Interviewer: The target is dolichyl-phosphate-mannose-protein mannosyltransferase from Thermaceae, possibly a single domain of it: MDFKELVNQAREAAENALKQAEAKFNEVKANLDKDGDGVPDQLEGVMNQAKQAAEQAKAKFEELKASLDKDGDGVPDQLKSLGEQARQAAEQAKAKAEELARAAQERLGKKS

The starting minibinder is: SSEDKKEYLDRMFKEFRKKAKEDLEEADEIVEILAKKIKNEEEVEEIASSMFDGLAEHFLEVAEAFKKAAQ

Backbone model:
Amino acid sequence: MDFKELVNQAREAAENALKQAEAKFNEVKANLDKDGDGVPDQLEGVMNQAKQAAEQAKAKFEELKASLDKDGDGVPDQLKSLGEQARQAAEQAKAKAEELARAAQERLGKKS
Amino acid sequence: SSEDKKEYLDRMFKEFRKKAKEDLEEADEIVEILAKKIKNEEEVEEIASSMFDGLAEHFLEVAEAFKKAAQ
């Protein structure tokens, strides 16, 4: 498989994941119409943390871009650093999602 | 009220979506730079895929949080 095709597949997966997040958000809105007892405080926390994770990912990408602009002829050490920074962004997003899941479960458990 | 909560959530999601789209565009720009500077296509693919996989994981975890909130 061509390397451009693999990159395109990863990009499409990210775009599709964003579309899935939008679809689930719309389901939340529809449930507010049915009962009106939605969980706005919990959702506000989720949205704030999602925004902060997106801002942190953007900051890391800007740092990578600036590093490449200095003087990059494909130095292997710089390549390893870029890959590690991207992996760290993924790990941070994963950790935030786990925090959100625990917080949601604790709130539901206390209500039950 | 229910309408006020929906309007607030719409604004928050709109901001998240805007920043998520910016992250995707920045990742695309980085890939273009990498492809020009790095001869090894496998290393370019590894870095690019890691960036997009990280974004995908983040967006999917946000989707899961919304799914739980909709239940």

Designer: Every complex here is a computed model, and every outcome is predicted rather than measured.

Interviewer: What does L9->K do in the binder's first helix?

Designer: It is predicted to weaken binding. L9 rests against the target's F25 and L43, while the lysine variant cannot be placed reliably. A charge probably suits that oily patch poorly, so leucine stays.

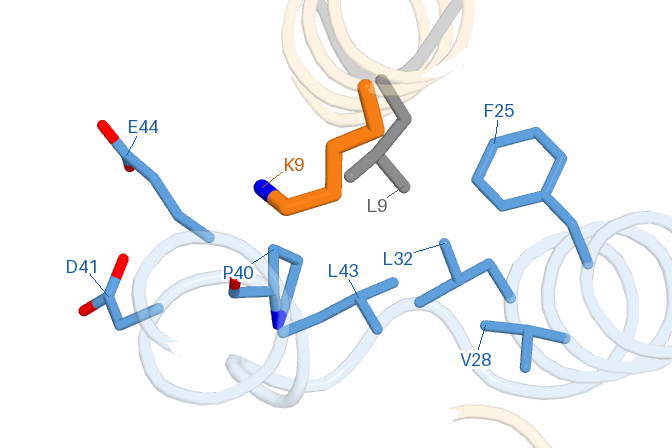
L9->K, with the old side chain gray, the new one orange, and target residues including F25, P40 and L43 blue. Only one of the repeated predictions is pictured each time, with dashes for its possible hydrogen bonds; the text follows the consensus of the predictions, so the two can differ.

Interviewer: And A63->E, in the binder's second helix?

Designer: That variant ranks lower. Alanine sits against the target's A21 and K24, and glutamate leaves the complex uncertain. Despite the nearby lysine, there may be too little room for it.

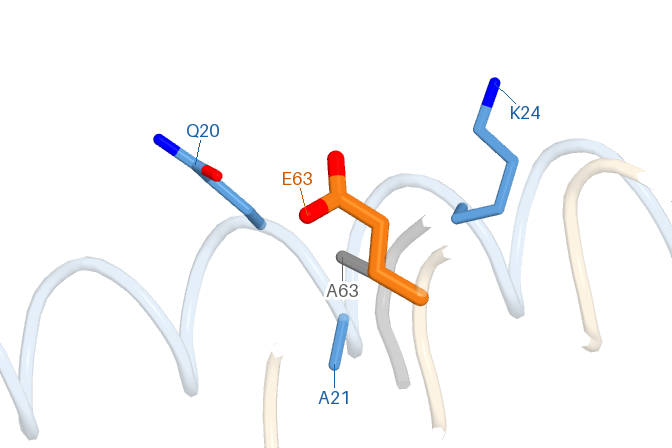
A63->E beside target residues Q20, A21 and K24.

Interviewer: What about A48->V, on the same helix?

Designer: Predicted binding is weaker. A48 touches the target's V7, and no dependable arrangement emerges with valine. Both are nonpolar, so I suspect the added, branched bulk.

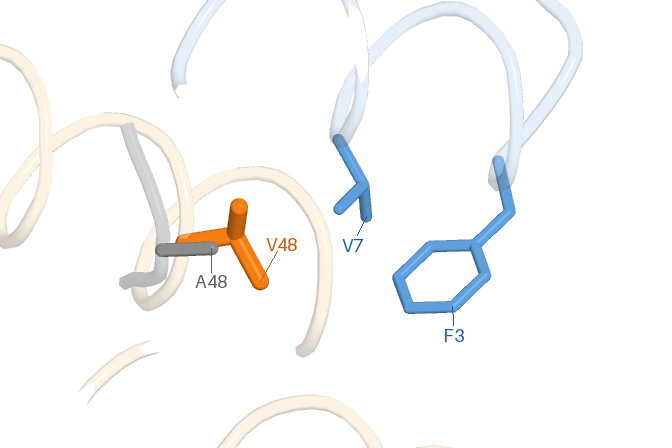
A48->V with the target's F3 and V7.

Interviewer: How does D10->E fare in the first helix?

Designer: It is less likely to bind, by the model. D10 forms a salt bridge with the target's K29. Glutamate keeps the charge, yet the binder's placement becomes doubtful, which suggests that length matters. The starting design remains the current lead.

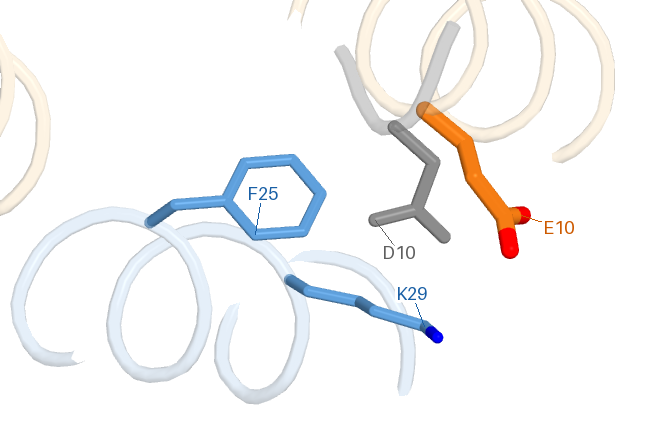
D10->E near the target's F25 and K29.

Interviewer: And the nearby swap M12->D?

Designer: Predicted binding is improved, making this the current lead. Methionine lies against the target's E44 and M47. Aspartate keeps the M47 contact and adds a salt bridge to the target's K51. That pairing plausibly outweighs the binder's Y8 losing its hydrogen bond and contact with E44.

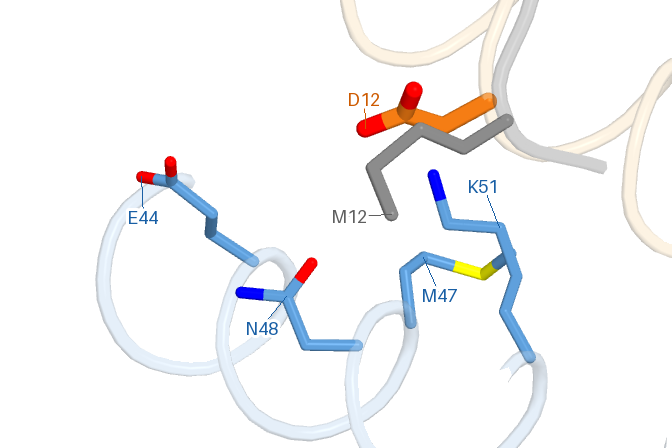
M12->D among target residues E44, M47, N48 and K51.

Interviewer: What happens with D12->E at that same position?

Designer: It ranks lower, so aspartate stays. Glutamate still pairs with the target's K51 but loses M47, although the binder's Y8 again meets the target's E44. The shorter acid seems better able to combine the salt bridge with close packing.

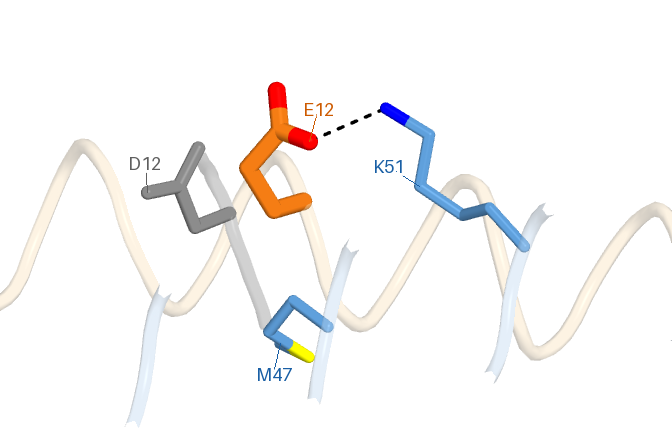
D12->E with the target's M47 and K51.

Interviewer: What does H58->L do in the second helix?

Designer: It is predicted to strengthen binding, and it is carried forward. Histidine touches the target's A53, whereas leucine reaches both A53 and A97. A nonpolar side chain probably suits these alanines better. Elsewhere, binder Y8 meets target E44 and binder L9 meets target M47, though binder D12 comes near E44's like charge.

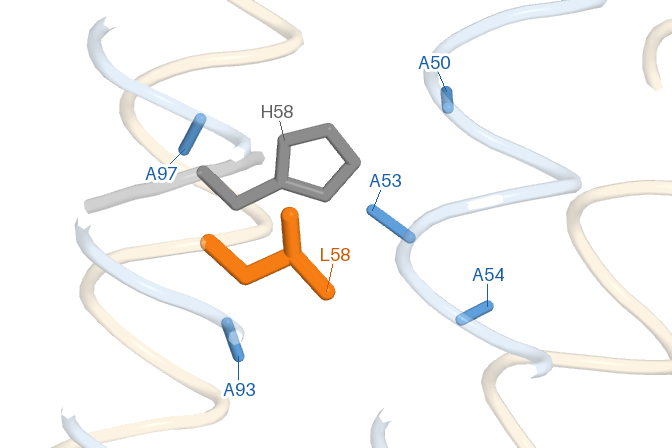
H58->L amid target alanines A50, A53, A54, A93 and A97.

Interviewer: And Y8->R, early in the first helix?

Designer: Predicted binding is essentially unchanged, so tyrosine stays. Its contact with the target's E44 becomes a salt bridge with arginine. Losses elsewhere, including a hydrogen bond from binder S2 to target D33, may offset that.

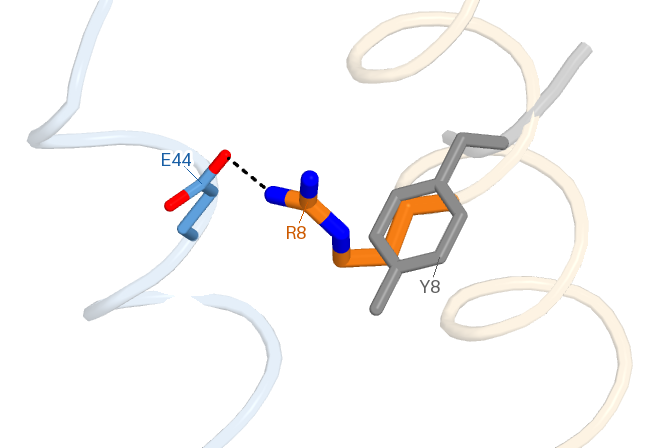
Y8->R beside the target's E44.

Interviewer: Further along that helix, what about A27->K?

Designer: Predicted binding is far weaker. Alanine only grazes the target's F61, and the lysine variant has no trustworthy fit. A light contact need not mean spare room: a long, charged side chain may crowd that aromatic ring.

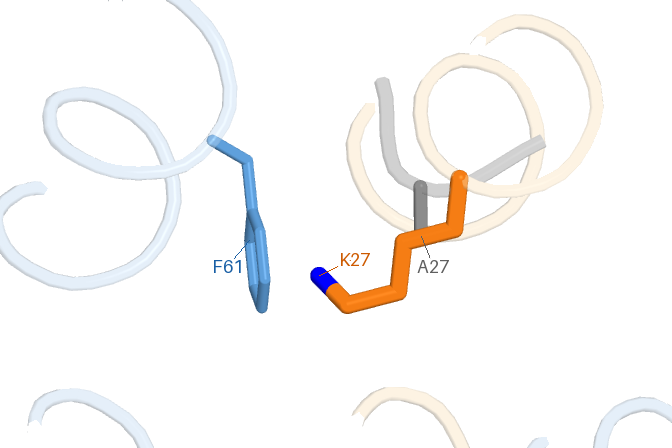
A27->K next to the target's F61.

Interviewer: How about K6->L, near the binder's start?

Designer: It ranks about level with the current lead and is not kept. Lysine touches the target's K29 and L32 and forms a salt bridge with D33. Leucine gives up the bridge but lies against those residues and the target's V39, apparently an even trade.

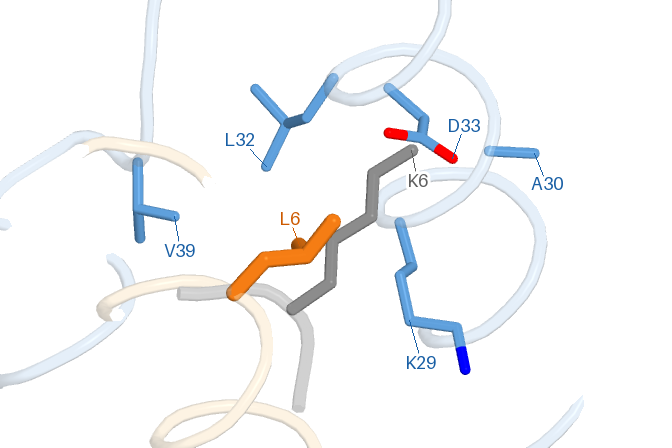
K6->L with target residues K29, L32, D33 and V39.

Interviewer: What does I30->L do, later in the first helix?

Designer: Predicted binding is reduced. Both side chains meet the target's F61, L64 and K65, so the local contacts don't explain it. Contacts elsewhere are both gained and lost, without a clear cause emerging.

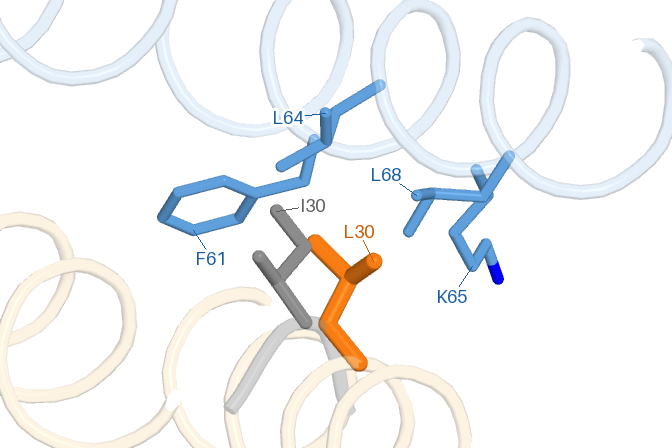
I30->L with target residues F61, L64, K65 and L68.

Interviewer: Back at binder position 8, what about Y8->K?

Designer: Predicted binding stays about the same, and tyrosine remains. Like arginine, lysine replaces the ring's contact with a salt bridge to the target's E44. Pairing with that charge seems to offer no net advantage.

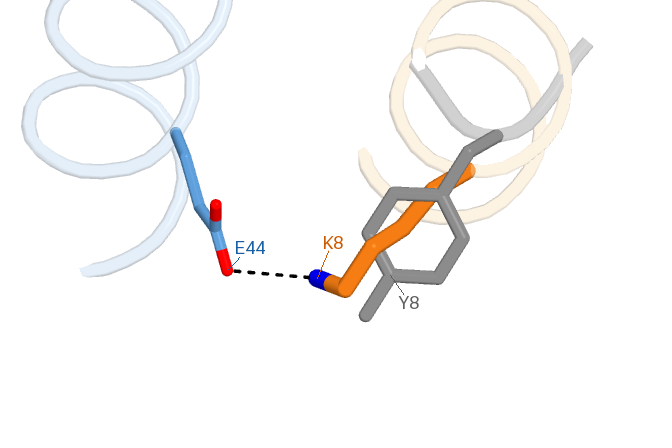
Y8->K beside the target's E44.

Interviewer: And F16->D, in the middle of the first helix?

Designer: That variant is far less likely to bind, by the model. Phenylalanine nestles among the target's L18, A50 and K51, while aspartate leaves the binding arrangement unresolved. Removing a large nonpolar ring and burying a charge probably costs more than K51 could repay.

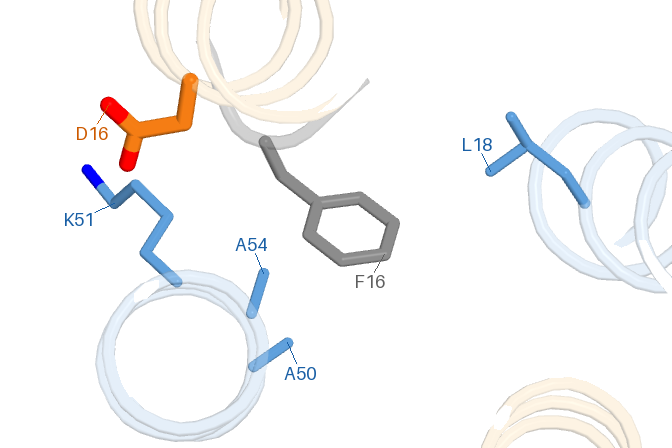
F16->D laid onto the earlier design's pose, with target residues L18, A50, K51 and A54.

Interviewer: One turn along, how does A20->Q fare?

Designer: It is predicted to weaken binding. Both residues touch the target's L18, but with glutamine the binder's L9 and D12 lose contact with the target's M47, even as other contacts form. The larger side chain may shift how the helix sits.

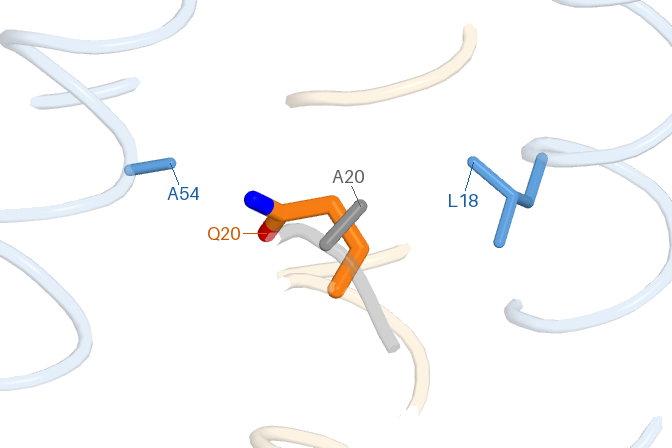
A20->Q near the target's L18 and A54.

Interviewer: What about F52->Y, in the second helix?

Designer: Predicted binding is stronger, and this becomes the current lead. Phenylalanine rests on the target's A10 and R11. Tyrosine keeps both and also reaches the target's V7. The slightly longer aromatic side chain may fill the site better, though no hydrogen bond to the target appears for its hydroxyl.

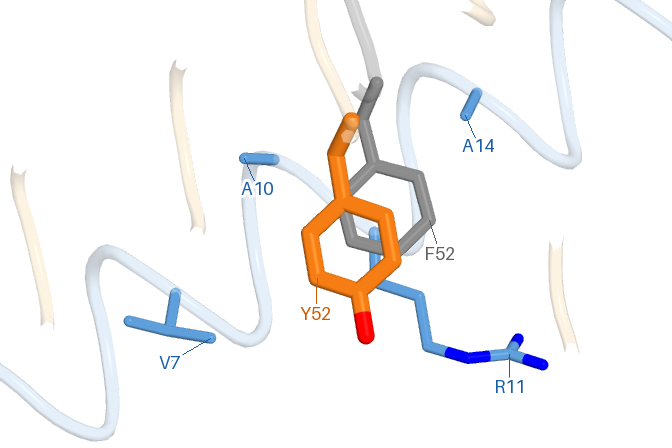
F52->Y with target residues V7, A10, R11 and A14.

Interviewer: And E42->M, near that helix's start?

Designer: Its rank hardly moves, so glutamate stays. E42 touches the target's F3, while methionine finds no consistent partner on the target. That contact probably contributes little.

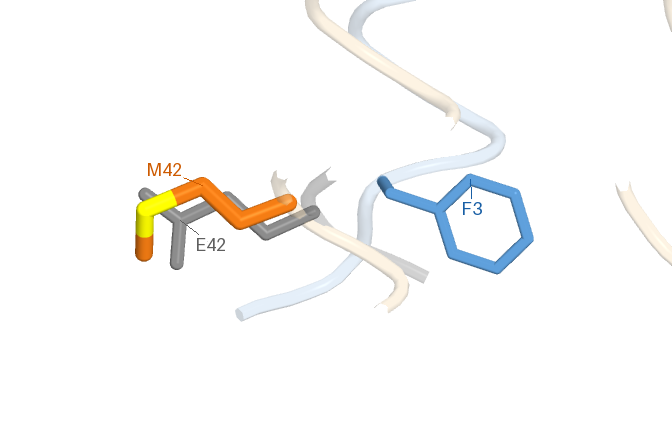
E42->M with the target's F3.

Interviewer: What does K19->I do in the first helix?

Designer: Predicted binding is about unchanged, and the swap is not kept. Lysine lies along the target's K51 and E55, forming a salt bridge with the latter. Isoleucine loses the bridge but touches both and adds the target's A54, which may compensate.

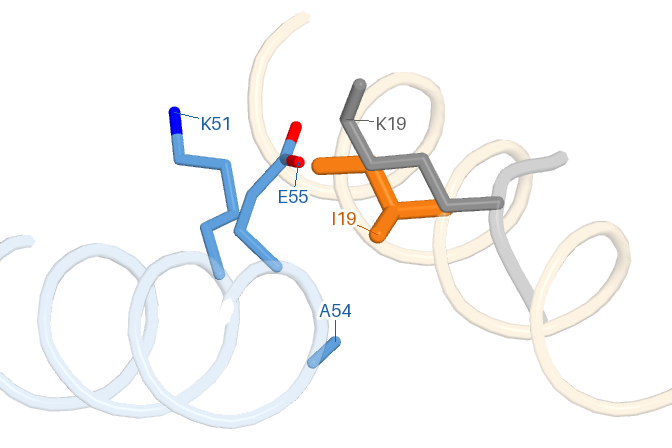
K19->I beside target residues K51, A54 and E55.

Interviewer: Which design comes out best overall?

Designer: The one carrying M12->D, H58->L and F52->Y. It ranks far higher than the start, and its interface is predicted with confidence: SSEDKKEYLDRDFKEFRKKAKEDLEEADEIVEILAKKIKNEEEVEEIASSMYDGLAELFLEVAEAFKKAAQ

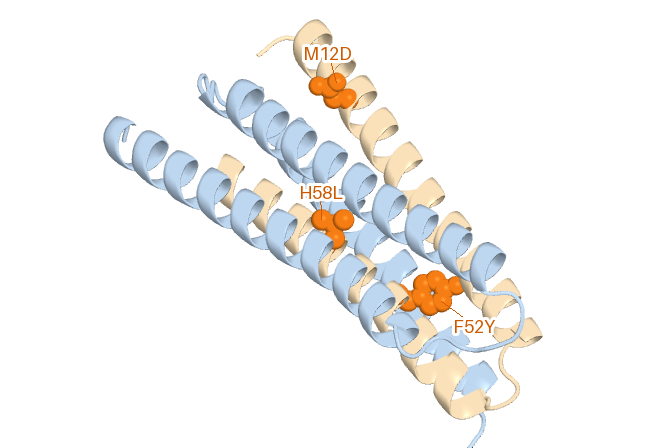
The whole final complex, with the target pale blue, the binder pale orange, and the changed side chains D12, Y52 and L58 as orange spheres.

Interviewer: So what does this target want from a binder?

Designer: The predictions favor nonpolar contacts along both binder helices. In the first, that means leucine at 9 against the target's F25 and L43, phenylalanine at 16 against its L18 and A50, and isoleucine at 30 against its F61 and L64. In the second, they favor tyrosine at 52 by the target's V7, A10 and R11, and leucine at 58 by its A53. The binder's F13, F59 and F66 also line the modelled interface, though no swap tests them.

Among the charged contacts, the predictions prefer aspartate to glutamate at binder positions 10 and 12, paired with the target's K29 and K51 respectively. Binder positions 6, 8, 19 and 42 tolerate the swaps tried, so gaining or losing a salt bridge does not by itself settle the outcome.

The models argue against putting a charge in place of the binder's L9 or F16. They also favor keeping its alanines at 20, 27, 48 and 63, where each larger side chain tried lowers predicted binding, most sharply at 27.